The target was the bacterial transcriptional coactivator p15 (PC4) C-terminal domain-containing protein.

Target sequence: MAEIKFQIIKNLKVLSKNEKNGWTKEINLISWNDAEPKFDIRSWDPEHHKMGRGVTLSKEELQELLSIDPMEFEE

Starting minibinder sequence: MSEYEKRILRLARFLSKKASPVVRRIFRRFTDAFEQEAIEMEGGSGEAAREKGLHEAAAAMLVIPKALKTNPALKALS

Co-folded model of the target and the binder:
């Protein structure tokens, strides 16, 4: 019985939706095992009952992503 | 190839090779996660799943900085 407790504290952004199965990739603020909430990027089913694969980032790691200038990659 | 897909490829190259060590590590984590997800959900081959993982990871990382700048809860980090 390997259970990780989670609570989605806030849905911050829906990044994309898979039109074939309705799953979304999202940025959420999630508390894992009652720990301090962290930023989490992963796929979810439409009812948010099943989680897909993803990455949990610390605040510092997420801040490092700000170094990416999306305007530099727009043309 | 669309302009969006050209952007994704340029971003993926940057994230793989020229970004900071922290950002490169984060990109690898996204790529690994989404590659595995593609295998599990779509039954793809290793090669196809890796390509999808790279594409999905770069696509996510293209949107994340914009989301950080426009969402009040995320904007506090910028």
């Amino acid at each position: 019985m390997a259970e990780i407790k989670f609570q989605i504290i806030k849905n911050l952004k829906v990044l994309s939706k898979n039109e074939k199965n309705g799953w979304t990739k999202e940025i959420n603020l999630i508390s894992w095992n009652d720990a301090e909430p962290k930023f989490d990027i992963r796929s979810w089913d439409p009812e948010h009952h099943k989680m897909g694969r993803g990455v949990t980032l610390s605040k510092e790691e997420l801040q490092e992503l700000l170094s990416i200038d999306p305007m530099e990659f727009e043309e | 190839m669309s302009e969006y897909e050209k952007r994704i490829l340029r971003l993926a190259r940057f994230l793989s090779k020229k970004a900071s060590p922290v950002v490169r590590r984060i990109f690898r984590r996204f790529t690994d996660a989404f590659e595995q997800e593609a295998i599990e959900m779509e039954g793809g081959s290793g090669e196809a799943a890796r390509e999808k993982g790279l594409h999905e990871a770069a696509a996510a990382m293209l949107v994340i900085p914009k989301a950080l700048k426009t969402n009040p809860a995320l904007k506090a980090l910028s």

Every structure and every effect on binding described here was computed, not measured.

## Step 1: F14H/M41S/L62I

In the starting binder, F14 rested on target F73, M41 lay against target W23, and L62 grazed target P70 and F73. For the binder in complex with the target, F14H/M41S/L62I was predicted to be an affinity-reducing change.

H14 still met target F73, but S41 no longer reached target W23. Losing that nonpolar contact may have mattered, though no substitution was tested alone. The start remained the incumbent, the best design so far.

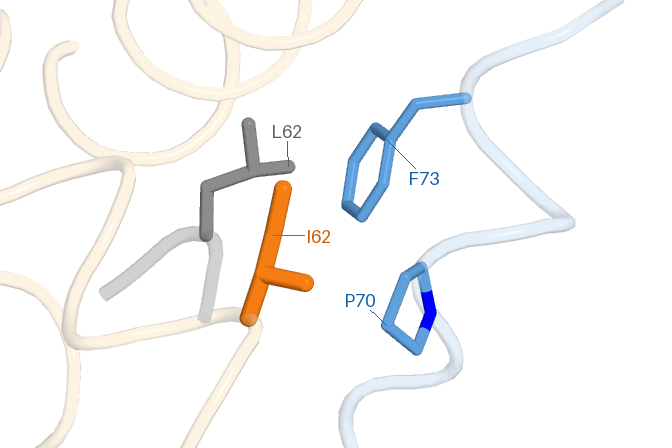
Binder L62I beside target P70 and F73, with the old side chain gray, the new one orange and target residues blue. The close-ups each come from a single predicted structure, whose polar contacts are dashed; the text follows the consensus of the predictions, so the two can differ.

## Step 2: A33Q/I64F

The binder was altered by A33Q/I64F, where A33 had touched target R53 and G54, and I64 target I27 and L65. Its predicted grip was thereby loosened.

Q33 kept the same partners, while F64 added target F39, I41, L57 and L62. More contacts did not mean a better fit, perhaps because one or both larger side chains crowded the interface.

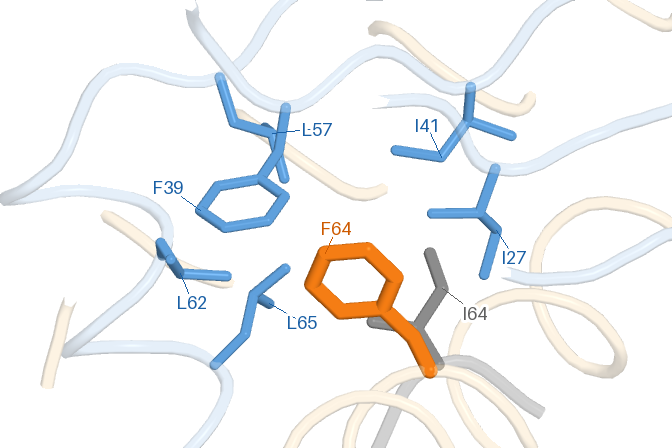
Binder I64F among target I27, F39, I41, L57, L62 and L65.

## Step 3: R7Y/L62D

Binder R7 lay against target F73 and E74 and hydrogen-bonded to the F73 backbone, while binder L62 only brushed the target. With R7Y/L62D installed, the design was predicted to be an equivalent binder, and the incumbent stayed.

Y7 touched target F73 without the hydrogen bond, and D62 had no lasting contact. Neither original side chain seemed essential.

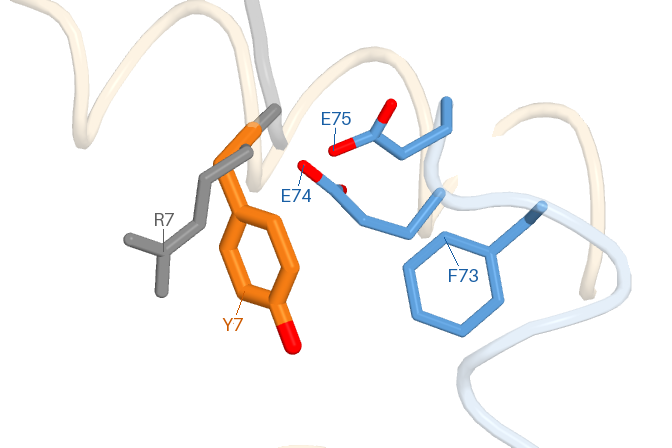
Binder R7Y near target F73, E74 and E75.

## Step 4: I26L/F30W/P65F

Binder I26 contacted target L57, E61 and L65, F30 sat on target I41 and V55, and P65 met target I68. I26L/F30W/P65F was expected to leave the design binding less tightly.

L26 and W30 kept those partners, and F65 moved to target F73. Binder R7 and R29 lost their hydrogen bonds to the target backbone, suggesting that the added bulk disturbed neighboring contacts.

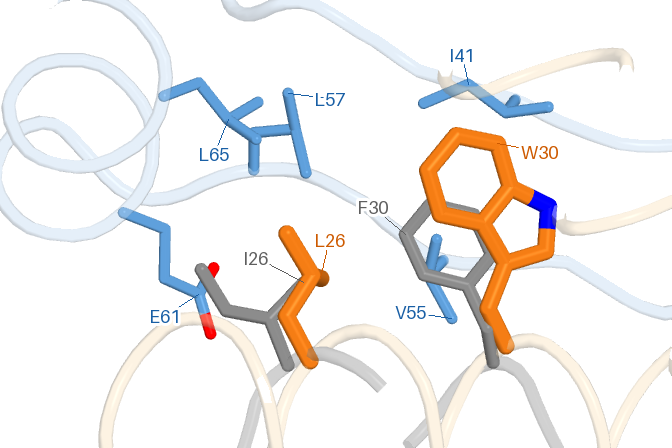
Binder I26L/F30W with target I41, V55, L57, E61 and L65.

## Step 5: F30L

From the binder's second helix, F30 faced the target strand residues I41 and V55. With F30L introduced, the predicted affinity rose, and this variant became the incumbent.

L30 retained both partners. Among other shifts, binder S20 gained a hydrogen bond to target E64, and binder M61 reached target L65. Leucine is hydrophobic but smaller than phenylalanine, and probably let the helix settle more comfortably against the strands.

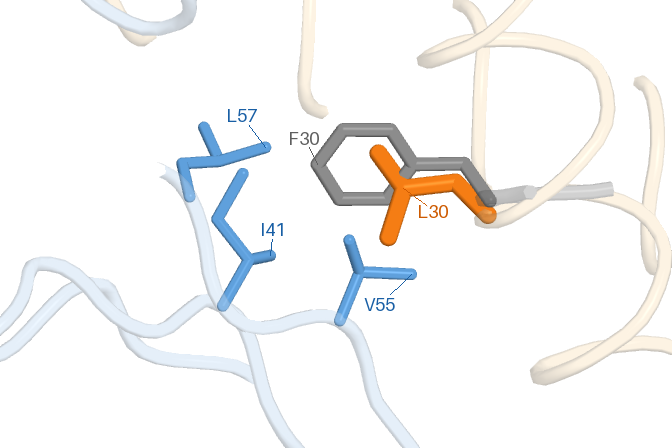
Binder F30L facing target I41, V55 and L57.

## Step 6: M41Y/I64Y/L74Q

In the new incumbent, M41 touched target W23, I64 nestled among target L15, I27, I41 and L65, and L74 met target F39. M41Y/I64Y/L74Q was computed to be a strongly affinity-reducing change.

Y41 and Q74 made no stable contact. Y64 kept only target L65, adding a hydrogen bond to its backbone. That bond apparently could not repay the loss of hydrophobic packing at three sites.

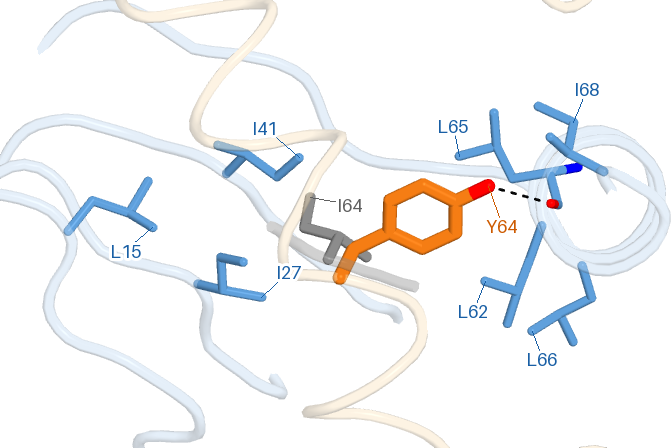
Binder I64Y amid target residues including L15, I27, I41 and L65.

## Step 7: K66M

The binder was altered by K66M, replacing a lysine that formed a salt bridge with target E74. Its modelled grip was kept as it was, and the substitution was not retained.

M66 leaned on target P70 instead. Either the salt bridge was worth little or the nonpolar contact made up for it.

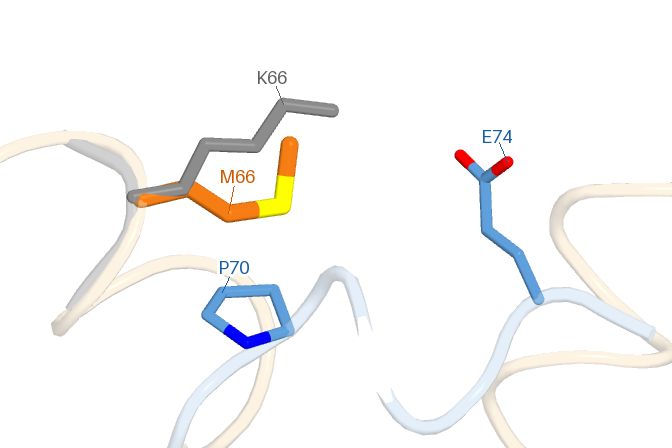
Binder K66M beside target P70 and E74.

## Step 8: V22N/L30W/I64L

Binder V22 touched target E61 and E64, L30 sat on target I41 and V55, and I64 met target L15, I27, I41 and L65. With V22N/L30W/I64L installed, the design was predicted to be an inferior binder.

N22 hydrogen-bonded to target E64, and W30 extended to target L65, but L64 lost target I41 and L65. Excess bulk at 30 and altered branching at 64 were both plausible causes.

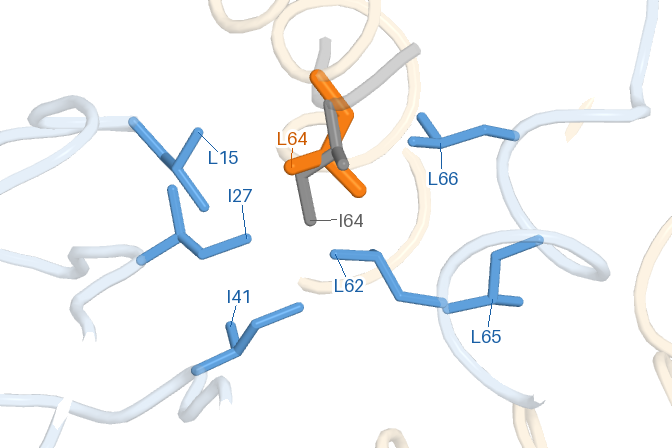
Binder I64L amid target residues including L15, I27, I41 and L65.

## Step 9: G44L/L68K

Binder G44 lay in a loop with no regular target partner, whereas L68 contacted target L12, I27 and L66. G44L/L68K was expected to leave the design binding more tightly, and both substitutions entered the incumbent.

L44 also stayed off the target. K68 still touched target L66 and now hydrogen-bonded to its backbone. Lysine's long stem and polar tip may have suited this spot, although an indirect effect of L44 could not be excluded.

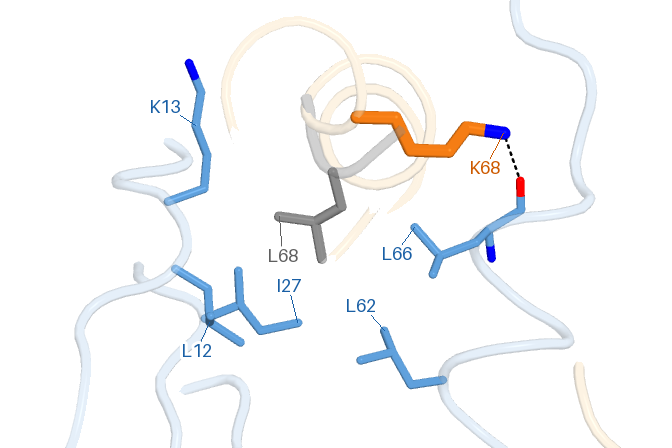
Binder L68K with target L12, K13, I27, L62 and L66.

## Step 10: R25K/L77I

Binder R25 formed a salt bridge with target E61, and L77 lay against target F39, K59, L62 and L66. With R25K/L77I introduced, the predicted affinity held steady, and the incumbent stood.

K25 lost the bridge, but binder R29 regained its own to target E61, possibly compensating. I77 gave up target K59 while preserving the hydrophobic contacts and a backbone hydrogen bond to target Q63.

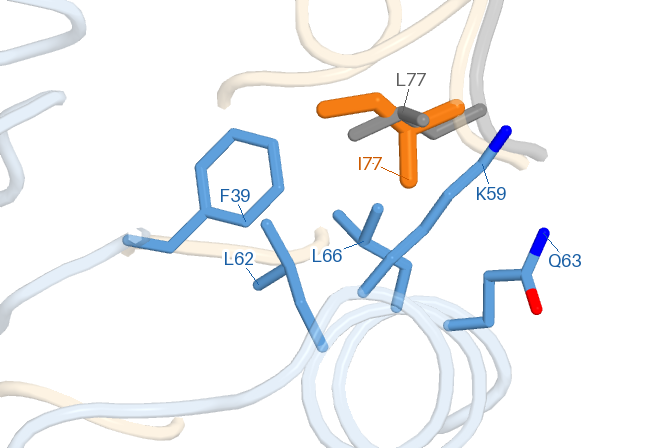
Binder L77I among target F39, K59, L62, Q63 and L66.

## Step 11: K66M

Binder K66 now touched target P70 as well as pairing with target E74. In this background, K66M was modelled as an affinity-neutral change and was set aside.

M66 preserved only the contact with target P70, again suggesting that the salt bridge was dispensable.

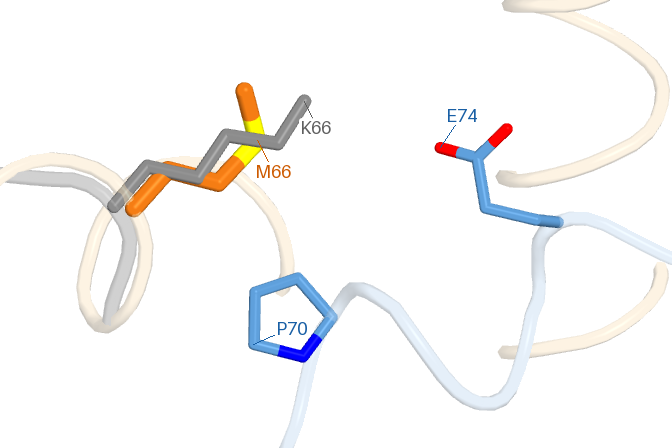
Binder K66M with target P70 and E74.

## Step 12: L62Y

The binder was altered by L62Y, at a leucine resting on target P70. Its predicted grip stayed about the same, so leucine remained.

Y62 merely skimmed target E74. Together with the aspartate tolerated in step 3, this pointed to a permissive position at the rim of the interface.

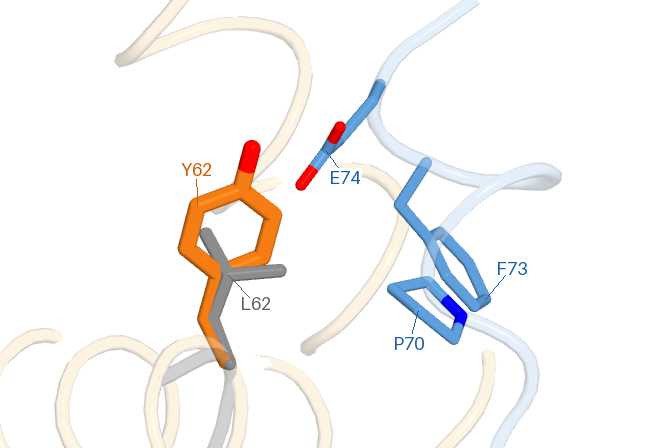
Binder L62Y near target P70, F73 and E74.

## Step 13: V63E

Binder V63 lay across target K13 and L15. With V63E installed, the design was computed to be an equivalent binder and did not displace the incumbent.

E63 touched only target L15 and formed no salt bridge with target K13. Placing opposite charges near each other did not guarantee that they would pair.

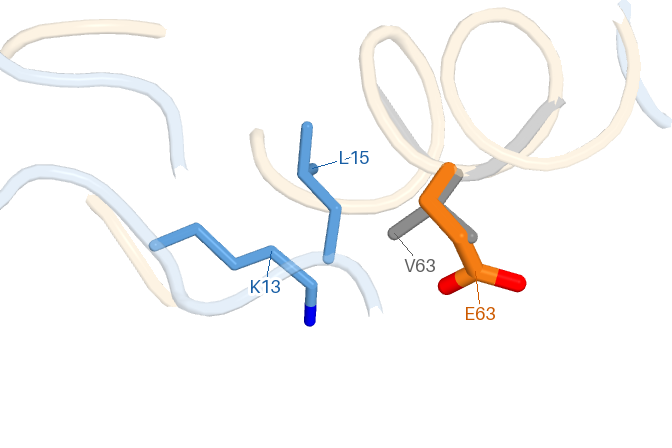
Binder V63E beside target K13 and L15.

## Step 14: E3D/I26E/A60L

Binder I26 contacted target L57, E61 and L65, while E3 and A60 grazed target E75 and L15, respectively. E3D/I26E/A60L was expected to leave the design binding about as tightly, and was not adopted.

D3 lost contact, and E26 kept its partners but brought a negative charge close to target E61. L60 settled against target L15 and K25, which may have offset that repulsion.

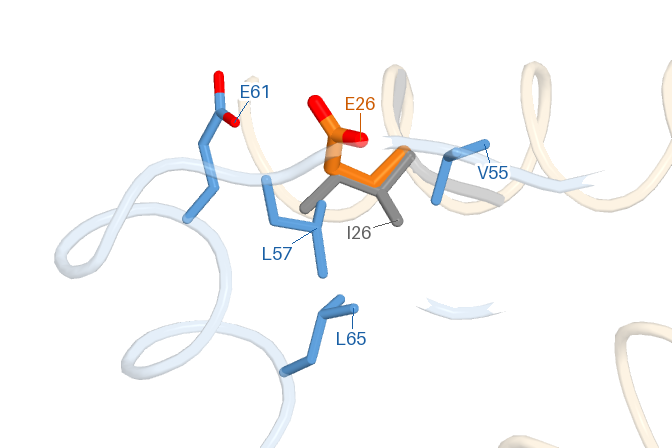
Binder I26E with target V55, L57, E61 and L65.

## Step 15: P65V/K66M/K68A

On the binder's third helix, P65 touched target L66, I68 and P70, K66 engaged target P70 and E74, and K68 bonded to the backbone of target L66. With P65V/K66M/K68A introduced, the predicted affinity rose, and all three were carried forward.

V65 met target I68, M66 target P70, and A68 target L66, while binder F14 gained target I68 and E72. Proline lacks the amide hydrogen used in helical bonding, so replacing it may have relaxed the helix. K66M alone had been neutral, but the other two substitutions were not separated.

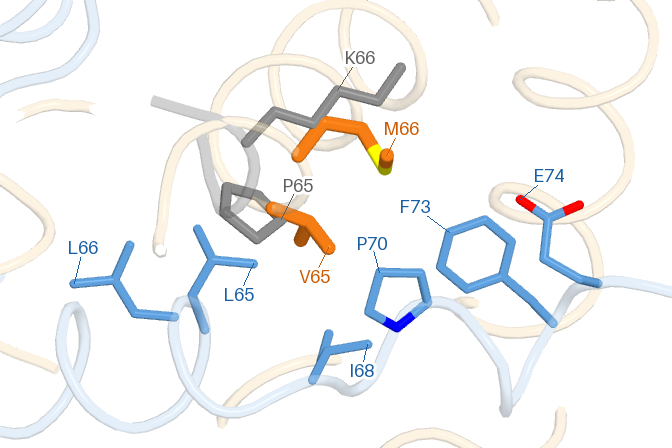
Binder P65V/K66M near target residues including L66, I68, P70 and E74.

## Step 16: V22A/V65L

The binder was altered by V22A/V65L, where V22 had touched target E61 and E64, and V65 target I68. Its modelled grip was essentially unchanged, and both valines stayed.

A22 kept only target E64, whereas the new leucine spread over target L65, L66, I68 and F73. Binder I64 and M66 each lost a partner, so gains and losses may have cancelled.

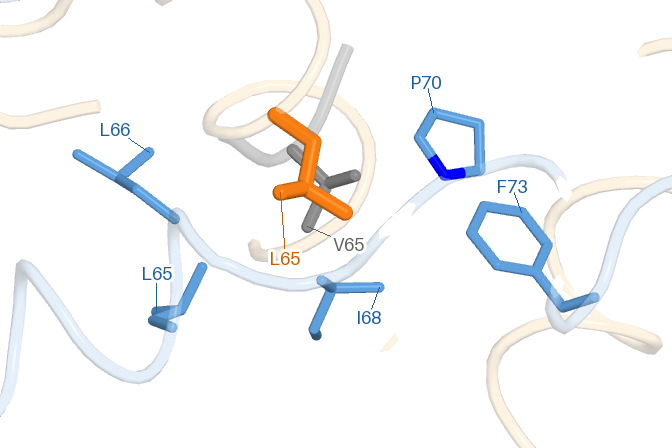
Binder V65L among target L65, L66, I68, P70 and F73.

## Step 17: V23A/V65L/A68K

Binder V23 rested on target E64 and I68, V65 on target I68, and A68 on target L66. With V23A/V65L/A68K installed, the design was predicted to match the incumbent, which was kept.

The leucine again broadened its contacts, and K68 hydrogen-bonded to the backbone of target L66 and I68. A23 scarcely reached the target, perhaps erasing any benefit.

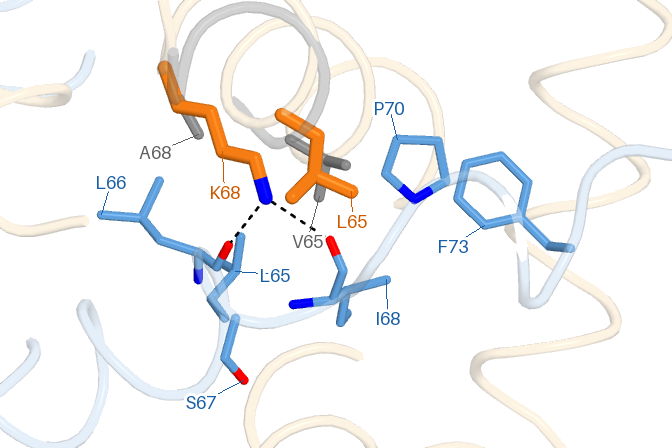
Binder V65L/A68K near target residues including L65, L66, I68 and F73.

## Step 18: L30Y/A68M

Binder L30 sat on target I41 and V55, and A68 touched target L66. L30Y/A68M was expected to leave the design binding far less tightly.

Y30 added target L57 and a hydrogen bond to the backbone of target V55, and M68 reached target F39. These gains did not explain the drop. Crowding by a ring at 30 would fit the earlier variants, though M68 may have contributed.

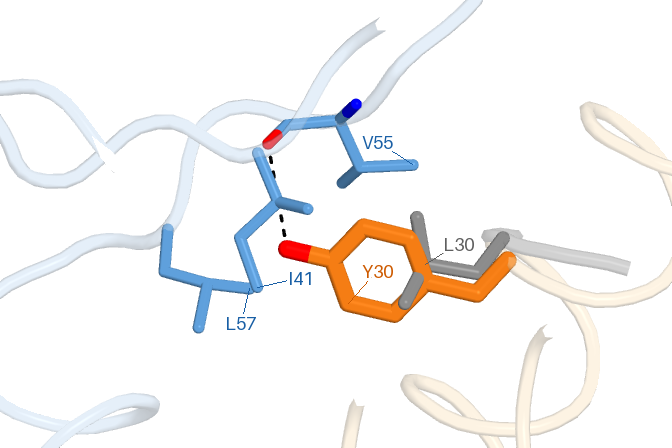
Binder L30Y facing target I41, V55 and L57.

## Step 19: E51R/V65L

Binder E51 had no persistent target contact, and V65 touched target I68. E51R/V65L was predicted to be an affinity-neutral change and was not kept.

R51 remained off the interface, while the leucine met target L66, I68 and F73. As in both earlier V65L variants, binder M66 lost target P70, suggesting a trade of contacts.

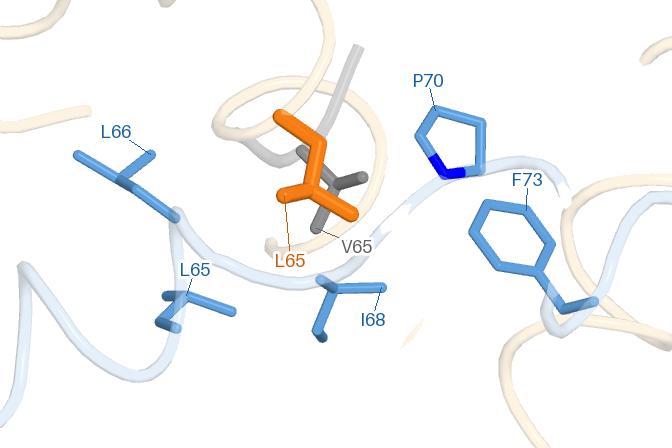
Binder V65L with target L65, L66, I68, P70 and F73.

## What the predictions favored

The best design overall was the incumbent from step 15. It carried F30L/G44L/P65V/K66M/L68A relative to the start and was predicted to bind far better, with a confidently modelled interface.

Final sequence: MSEYEKRILRLARFLSKKASPVVRRIFRRLTDAFEQEAIEMEGLSGEAAREKGLHEAAAAMLVIVMAAKTNPALKALS

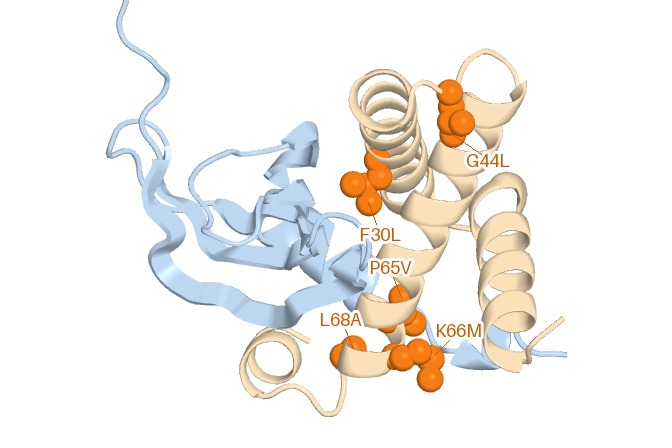
The whole final complex, with the target pale blue, the binder pale orange and side chains that differ from the start as orange spheres.

The predictions favored a hydrophobic center built from medium-sized aliphatic side chains. The clearest case was binder L30 against target I41 and V55, the only gain traced to a single substitution. Isoleucine appeared to suit binder position 64, facing target L15, I41 and L65, although it was never replaced alone. Valine or leucine at binder 65 served against target I68, and alanine or lysine at binder 68 against target L66.

Around this center, the best model placed binder L11 and F14 on target F73, M41 on target W23, and L74 and L77 on target L66. Complementary charges lined the edges: binder R7 and R10 paired with target E74, R25 and R29 with target E61, E37 and E56 with target K25, and E40 with target R53. Most of these pairs went untested, while binder positions 7, 25, 62, 63 and 66 tolerated change.

The predictions disfavored designs with aromatic rings at binder 30 or 64, and those that gave up the nonpolar contacts of binder M41 and L74, though most of that evidence came from combined substitutions. Side chains that fitted the target's surface were favored over those that simply touched more of it.